Antibody edits against a Rhizobium HIT family hydrolase

The target is a HIT family hydrolase from Rhizobium. Its site spans helices and loops, with a hydrophobic, aromatic patch among lysines, glutamates and exposed backbone.

Target: MEECLLDDFILDRRLESDSDSVMQTGLCDLRLSKDARWPWLILVPRRANMTEIFELTPLDQVLLTFETEMTAAALKKITGATKINIGALGNIVRQLHVHVIARFEGDANWPGPVWSFGKAEPYEAGKRDEFIAKLREALSS

Starting antibody Fv: VH: QVQLVQSGAEVKKPGASVKVSCKASGYTDPLYLIHWVRQAPGQGLEWMGYIHPFWNVTKYNEKFRGKATMTSDTSASTAYMELSSLRSDDTAVYYCARSEGDDKSFDYWGQGTTVTVSS VL: DIVMTQSPSTLSASVGDRVTITCKASQDISDDLAWYQQKPGKAPKLLISDASSLQSGVPSRFSGSGSGTEFTLTISSLQPDDFATYFCQQVRGTPFTFGQGTKLEIK

Folding the sequences together gives this model.
């Protein structure tokens, strides 16, 4: 009840519908994309009315970079990915969010980007929750 | 404890195909890779490729592209490797092996499956 | 492809000897190197990961060292159970290539 009044941050409905919560970091709502084709994380800074990184305060810009890097390192470590891809694309969902995506040689559309490729595939029953638990464990240490 | 149990030995004629299975049990982390390794009689070890069953991703050594097909059935905790158009020089022991996370060393190995191709 | 060259191809030694096997990579692989032991008719067994990290359950007489392009496996006091073929493997980039092997024979 009172949390709605503190900072006016509201997660965009498309980000909510297209992803599942993993945890909250110091700055971000960390989420897992429902698209199971890639290990695909999304960081959403919990600041109202942000659409661009440069709209954040200088301190929050530093925090976003730090949390993006921590998330990327943990993701690479637990998945064994070949590379991590990082991007902020807001042409459709305007709320500021940063993608952190594990990529493997041989994954869908390799070596091309994940954007606009194919059709999303859901996680199999239980797999999503299992991966979220692993992510929480890796990021809490 | 982690175990990889492979299907039994096969004797095949040239031109046939064979599908080797590798069943995993006792693991606690679902984010492992299954690698396939070939060892011809009296020879060293050759990496053939891997599959990441959780993400359904495969990577082949180019030497074996078109010869080997790697698949998995995660509900059965089983990886498969199919060899097609068998020739006598495909006679070898085929191993599956596991790596976990960013450490790509192979910490557990199956017992091996001997495939013999004779005319 | 990264070529892994082991030396020697065959090594004869007595129980109690200190033995060293070397592995050379055709390019810098940092510390992304594994050592395996294989006994006749058996699957390989991981001894060392990341060039120097001893696997759980592997006797402390085994050690690994090196980085970049040159690596060594050392057995400080050879035991009868150590008769086997030893392989190095780079795990830096696909294809994950193995050395040709070193057969350790006990005199």
């Amino acid at each position: 009840m009172e949390e709605c009044l503190l900072d006016d941050f509201i997660l965009d409905r498309r980000l909510e519908s297209d992803s599942d919560s993993v945890m909250q970091t110091g700055l971000c709502d960390l989420r897992l994309s429902k698209d199971a084709r890639w290990p695909w994380l999304i960081l959403v800074p919990r600041r109202a009315n942000m659409t661009e990184i440069f709209e954040l305060t200088p301190l929050d810009q530093v925090l976003l970079t730090f949390e993006t890097e921590m998330t990327a390192a943990a993701l690479k470590k637990i998945t064994g990915a070949t590379k991590i891809n990082i991007g902020a694309l807001g042409n459709i969902v305007r709320q500021l969010h940063v993608h952190v995506i594990a990529r493997f040689e041989g994954d869908a559309n390799w070596p091309g980007p994940v954007w606009s490729f194919g059709k999303a595939e859901p996680y199999e029953a239980g797999k999503r929750d299992e991966f979220i638990a692993k992510l929480r464990e890796a990021l809490s240490s | 404890q982690v175990q990889l149990v492979q299907s039994g030995a096969e004797v095949k004629k040239p031109g046939a195909s064979v599908k080797v299975s590798c069943k995993a049990s006792g693991y606690t982390d679902p984010l492992y890779l299954i690698h396939w390794v070939r060892q011809a009689p009296g020879q060293g070890l050759e990496w053939m490729g891997y599959i990441h069953p959780f993400w359904n991703v495969t990577k082949y050594n180019e030497k074996f592209r078109g010869k080997a097909t790697m698949t998995s059935d995660t509900s059965a905790s089983t990886a498969y490797m199919e060899l097609s158009s068998l020739r006598s020089d495909d006679t070898a022991v085929y191993y599956c092996a596991r790596s976990e996370g960013d450490d790509k060393s192979f910490d557990y190995w199956g017992q091996g499956t001997t495939v013999t191709v004779s005319s | 492809d990264i070529v892994m060259t082991q030396s020697p191809s065959t090594l004869s030694a007595s129980v109690g000897d200190r033995v060293t096997i070397t592995c050379k990579a055709s390019q810098d692989i940092s510390d992304d190197l594994a050592w395996y032991q294989q006994k006749p008719g058996k699957a390989p067994k991981l001894l060392i990961s990341d060039a120097s990290s001893l696997q759980s359950g592997v006797p402390s007489r085994f050690s690994g060292s090196g980085s970049g392009t040159e690596f060594t496996l050392t057995i400080s006091s050879l035991q009868p159970d150590d008769f086997a073929t030893y392989f190095c493997q780079q795990v830096r980039g696909t294809p994950f290539t193995f050395g040709q092997g070193t057969k350790l024979e006990i005199k």

Every structure and binding outcome here comes from computation, not experiment. H: and L: mark the binder's heavy and light chains, target residues carry no prefix, and numbering runs sequentially along each chain. Each trial edits the reference, meaning the best design so far.

Q: H:Gly101 in CDR-H3 grazes Lys77, Ile78 and Gly80. Before we order H:Gly101→Gln, is it predicted to hurt binding?

A: Yes, badly. No reliable pose emerges, so crowding by the added side chain is only a guess.

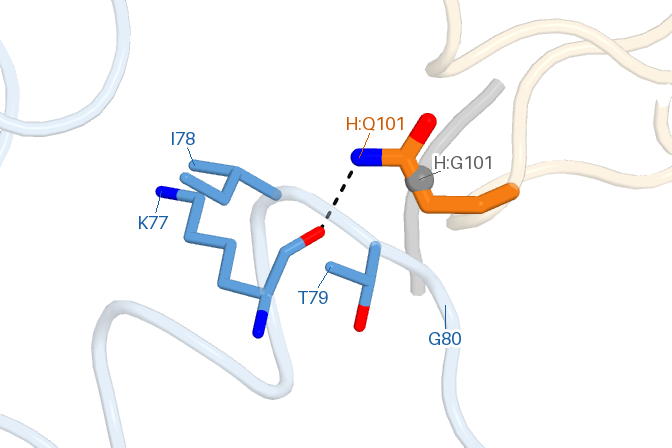
H:Gly101→Gln near Lys77, Ile78 and Gly80, with the old residue gray, the new orange and the target blue. These views use one predicted model apiece and draw its polar contacts as dashes; the text goes by what most predictions agree on, which may be fewer bonds.

Q: Consider H:Trp55→Phe in CDR-H2, where the tryptophan rests against Trp38, Pro39, Phe104, Tyr123 and Phe131. Does it raise, lower or preserve predicted binding?

A: Raises it, and this becomes the reference. Phenylalanine meets Pro39, Thr79, Phe104 and Phe131, while L:Thr94 settles against Glu105. The smaller ring probably fits this hydrophobic patch more comfortably.

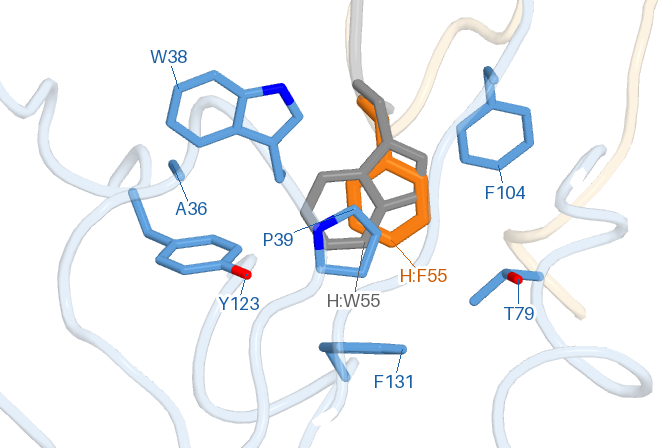
H:Trp55→Phe among Trp38, Pro39, Phe104 and Phe131.

Q: Next door, H:Phe54 lies against Lys127 and Phe131, with a backbone hydrogen bond to Lys127. Does H:Phe54→Ile enhance predicted affinity?

A: No, it is greatly diminished. Isoleucine reaches Tyr123 and Lys127 but loses Phe131 and the hydrogen bond. A branched hydrophobic group seems a poor substitute for a flat ring.

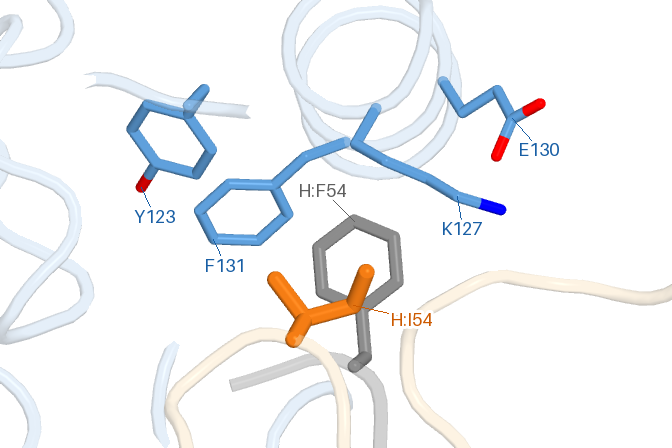
H:Phe54→Ile near Tyr123, Lys127 and Phe131.

Q: H:Thr28 in CDR-H1 has no lasting target contact. Would H:Thr28→Arg hurt modelled binding?

A: No, it is essentially neutral, and the reference stays. Arginine finds no partner either, which may explain the tolerance, although H:Asp102 loses its backbone hydrogen bond with Lys77.

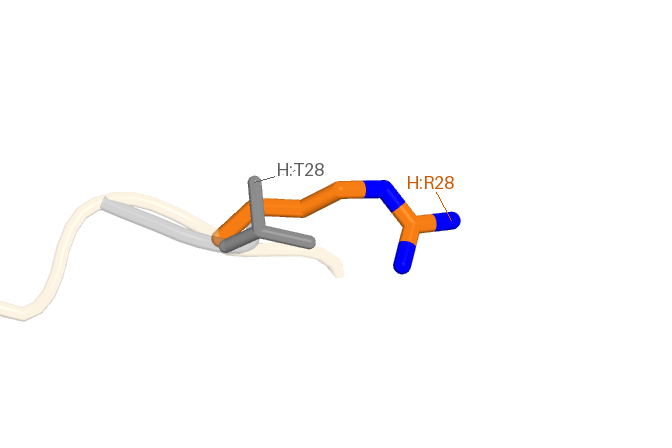
H:Thr28→Arg, with no target residue close enough to draw.

Q: Consider H:Pro53→Leu with H:Lys104→Thr. The CDR-H2 proline brushes Lys127; the CDR-H3 lysine rests on Gly80 and hydrogen-bonds to its backbone. Does predicted binding rise, fall or hold?

A: It falls sharply. Neither replacement engages the target, and the salt bridge from H:Asp102 to Lys76 disappears. Threonine is probably too short to reach Gly80, but either edit could be responsible.

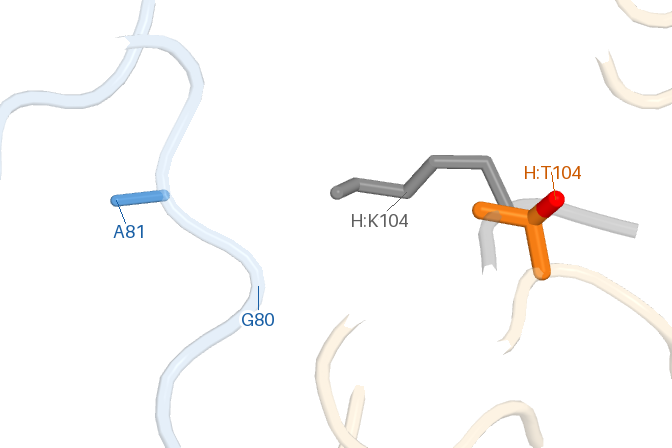
H:Lys104→Thr near Gly80 and Ala81.

Q: H:Phe54 and H:Phe55 together cover Pro39, Thr79, Phe104, Lys127 and Phe131. Does H:Phe54→Gln with H:Phe55→Tyr enhance computed affinity?

A: No, it is much diminished. Glutamine only skims the target, while tyrosine shifts toward Ala36, Arg37 and Trp38. Neither holds Phe131, suggesting that added polarity suits this patch poorly, though the two effects cannot be separated.

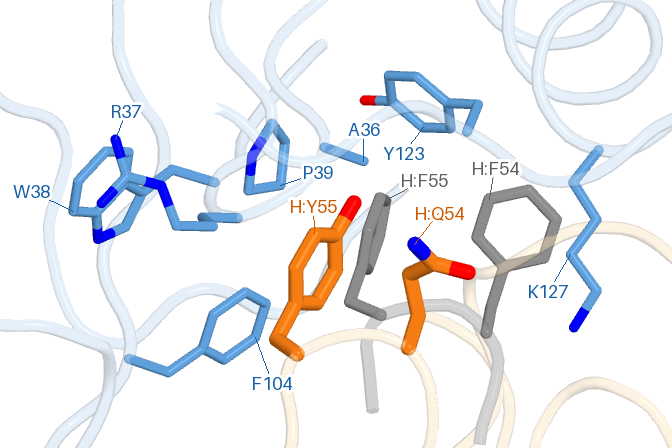
H:Phe54→Gln and H:Phe55→Tyr near Trp38, Pro39, Phe104 and Lys127.

Q: L:Arg92 in CDR-L3 does not steadily engage the target. Before ordering L:Arg92→Tyr, should we expect binding to suffer?

A: No, the prediction is about unchanged, and the edit is not kept. Tyrosine also stays disengaged, so trading a charge for a ring apparently matters little here.

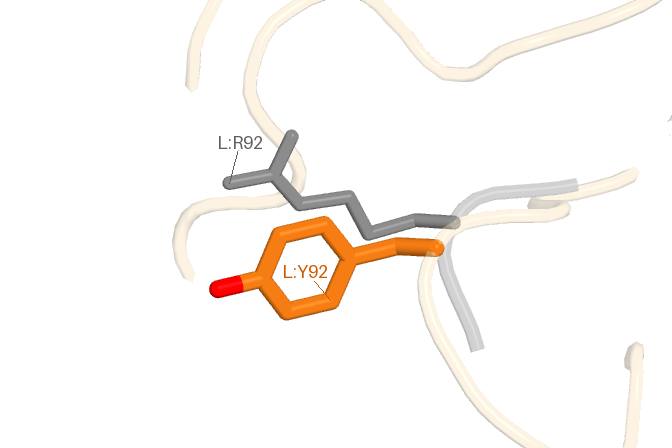
L:Arg92→Tyr, with no target residue within drawing range.

Q: Consider H:Leu33→Phe in CDR-H1, where leucine has no consistent target partner. Does it raise, lower or preserve modelled binding?

A: Raises it, giving a new reference. The ring reaches Gly80 and Phe104. That added packing may help offset the loss of the H:His52 hydrogen bond to Thr79 and the H:Asp102 salt bridge to Lys76.

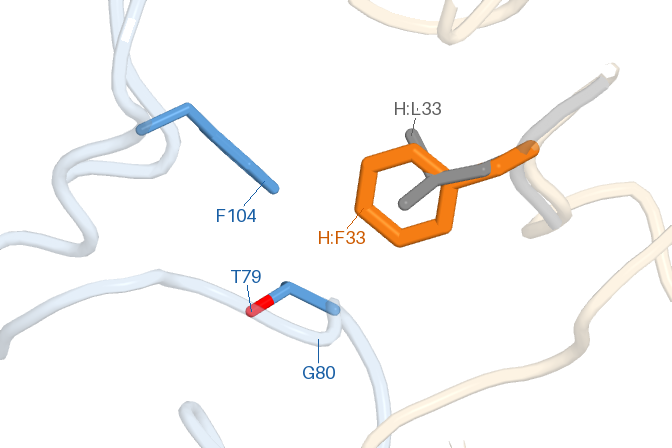
H:Leu33→Phe near Thr79, Gly80 and Phe104.

Q: H:Phe33 now touches Gly80 and Phe104, and L:Thr94 in CDR-L3 hydrogen-bonds to Glu105. Does H:Phe33→Asn with L:Thr94→Ser enhance predicted affinity?

A: No, it is diminished. Asparagine gives up the ring's contacts, and serine only brushes Glu105. Lost packing, the lost hydrogen bond or both could account for the decline.

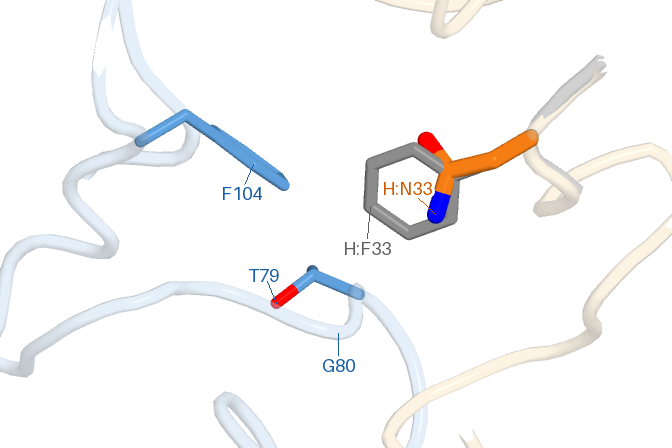
H:Phe33→Asn near Thr79, Gly80 and Phe104.

Q: H:Phe54→Asn replaces the ring lying against Lys127 and Phe131. Would it hurt computed binding?

A: Yes, severely. Asparagine keeps just a glancing contact with Lys127, without the backbone hydrogen bond. A small polar amide probably cannot cover the same nonpolar surface.

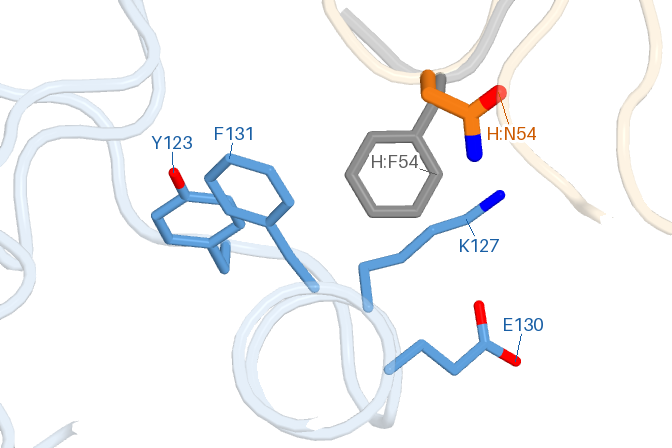
H:Phe54→Asn near Lys127, Glu130 and Phe131.

Q: Consider H:Phe54→Leu with H:Asp102→Glu. The ring contacts Lys127 and Phe131; the CDR-H3 aspartate leans on Lys77, their backbones hydrogen-bonded. Does predicted binding rise, fall or hold?

A: It falls steeply. The variant has no dependable pose, so contacts cannot explain the result or assign it to either edit.

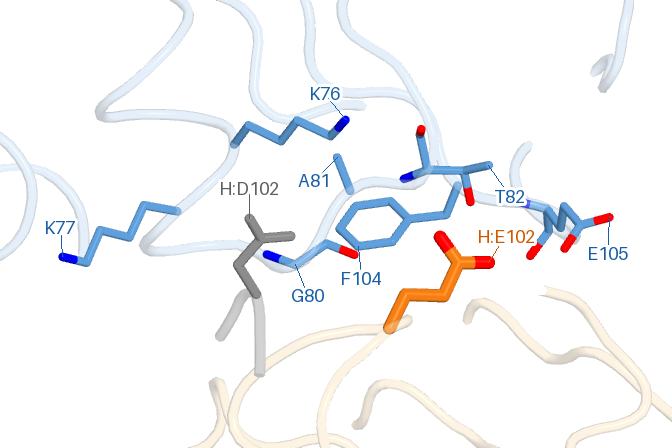
H:Asp102→Glu near Lys76 and Lys77, with the variant laid onto the reference's pose.

Q: H:Asp29 in CDR-H1 touches Lys134 and forms a salt bridge with it, while H:His52 in CDR-H2 sits against Phe104. Does H:Asp29→Glu with H:His52→Ser enhance modelled affinity?

A: No, it is diminished. Glutamate keeps the salt bridge without the packing, serine misses Phe104, and H:Tyr50 loses its hydrogen bond to Glu105. A looser fit is the likely cost, with neither edit isolated.

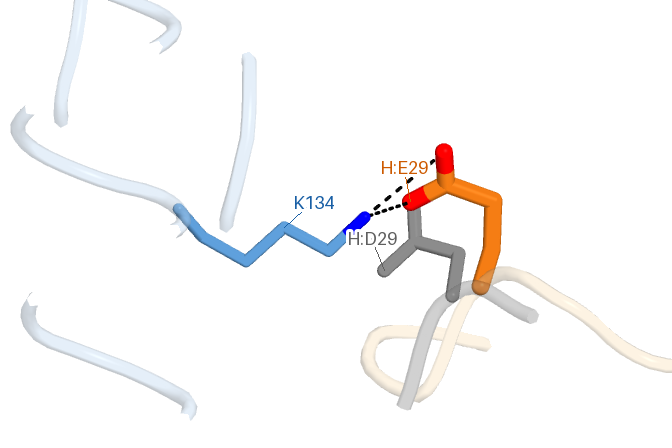
H:Asp29→Glu near Lys134.

Q: H:Phe33 contacts Gly80 and Phe104, and H:Tyr50 in CDR-H2 hydrogen-bonds to the Glu105 backbone. Before we order H:Phe33→Leu with H:Tyr50→His, is the pair predicted to hurt binding?

A: No, it is essentially neutral, and the reference stays. Both positions lose their contacts, but H:His52 regains its bond to Thr79 and H:Asp102 its salt bridge to Lys76. These may compensate, so the value of H:Phe33 seems to depend on its surroundings.

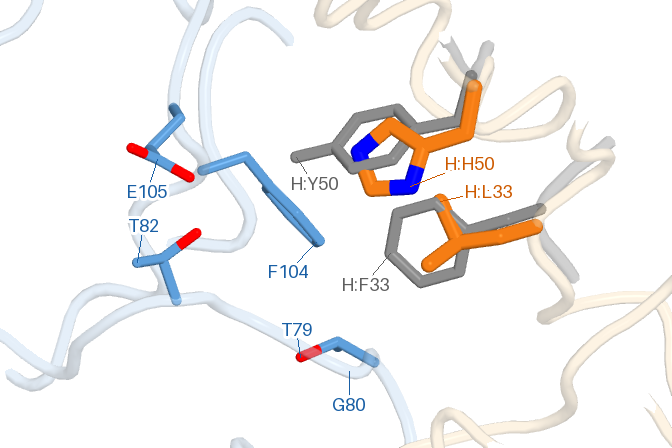
H:Phe33→Leu and H:Tyr50→His near Gly80, Phe104 and Glu105.

Q: Consider H:Pro30→Lys with H:Thr58→Ile. The CDR-H1 proline rests on Glu130; the CDR-H2 threonine grazes Glu105 and Gly106. Does the pair raise, lower or preserve predicted binding?

A: Raises it, and both edits enter the reference. Lysine lies along Lys77 and Ile78 despite the nearby like charge, while isoleucine only skims Gly106. Backbone hydrogen bonds form from H:Thr28 to Lys134 and from H:Leu31 to Ile78, as H:Asp29 loses its salt bridge. Removing proline may let CDR-H1 settle differently, but neither edit can take sole credit.

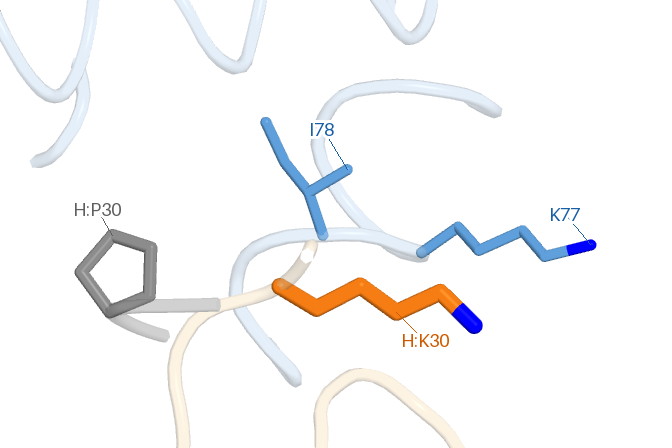
H:Pro30→Lys near Lys77 and Ile78, with the old binder laid onto the new pose.

Q: H:Phe55 now nestles among Trp38, Pro39, Tyr123 and Phe131. Does H:Phe55→Trp enhance computed affinity over this reference?

A: No, it is diminished. Tryptophan adds Phe104, but H:Thr28 loses its bond to Lys134 and H:Lys30 leaves Ile78. The bulkier ring may disturb the seating of CDR-H1.

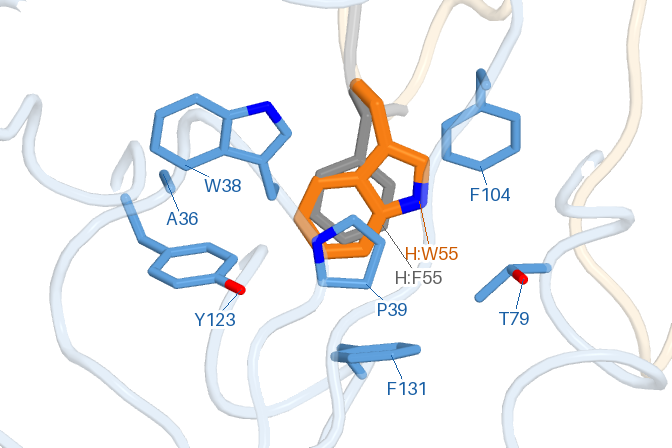
H:Phe55→Trp among Trp38, Phe104, Tyr123 and Phe131.

Q: H:Phe54 now touches Glu130 as well as Lys127 and Phe131. Would H:Phe54→Glu hurt modelled binding?

A: Yes, it suffers. Glutamate forms no salt bridge with Lys127 and instead sits near Glu130. Charge repulsion probably compounds the loss of ring packing.

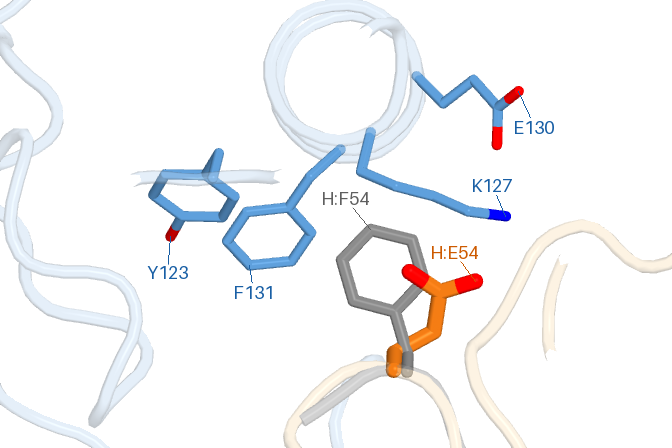
H:Phe54→Glu near Lys127, Glu130 and Phe131.

Q: Consider H:Lys30→Val with H:Gly101→Gln. The lysine lies against Lys77 and Ile78; the glycine lightly brushes Lys77 through Gly80. Does predicted binding rise, fall or hold?

A: It falls. Valine only grazes Glu130 and Lys134, while glutamine presses against Lys77, Ile78 and Thr79. The backbone bonds of H:Thr28 and H:Leu31 vanish. Glutamine may crowd this stretch, consistent with its earlier result alone, though valine may contribute.

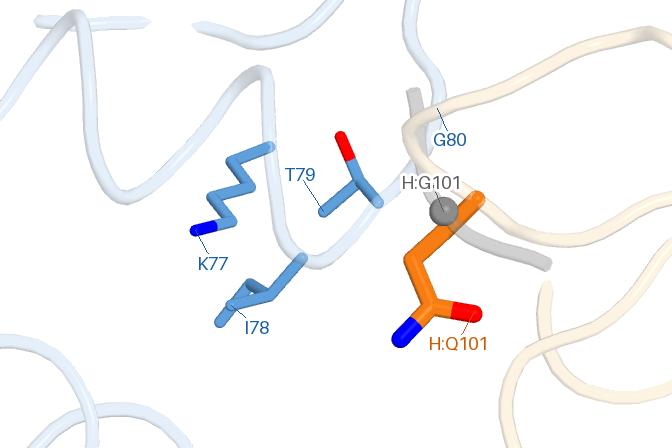
H:Gly101→Gln near Lys77, Ile78 and Thr79.

The best design overall carries H:Pro30→Lys, H:Leu33→Phe, H:Trp55→Phe and H:Thr58→Ile. It is predicted to bind far better than the start, with a confidently modelled interface.

Final Fv: VH: QVQLVQSGAEVKKPGASVKVSCKASGYTDKLYFIHWVRQAPGQGLEWMGYIHPFFNVIKYNEKFRGKATMTSDTSASTAYMELSSLRSDDTAVYYCARSEGDDKSFDYWGQGTTVTVSS VL: DIVMTQSPSTLSASVGDRVTITCKASQDISDDLAWYQQKPGKAPKLLISDASSLQSGVPSRFSGSGSGTEFTLTISSLQPDDFATYFCQQVRGTPFTFGQGTKLEIK

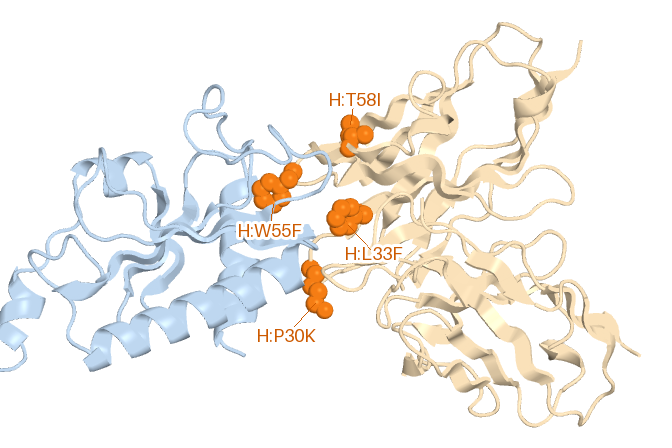
The final complex, with the target pale blue, the binder pale orange and side chains that differ from the start as orange spheres.

The predictions favor a heavy-chain interface built around H:Phe54, against Lys127, Glu130 and Phe131, and H:Phe55, against Trp38, Pro39, Tyr123 and Phe131. Around them, nonpolar H:Leu31 covers Thr79, Phe131 and Lys134, while H:Phe33, H:His52 and H:Val57 gather on Phe104. H:Phe33 helps as a single edit, although leucine does about as well alongside H:His50.

They also favor hydrogen bonds to the target's backbone, supplied by H:Leu31, H:Tyr50, H:His52, H:Asp102 and the long H:Lys104, with L:Thr94 bonding to Glu105. H:Lys30 and H:Ile58 are supported as a pair. The predictions argue against branched, polar or acidic replacements for H:Phe54, the larger tryptophan in place of H:Phe55, and glutamine in place of tiny H:Gly101. Extra contact at one position seems useful only when the neighboring loops can accommodate it.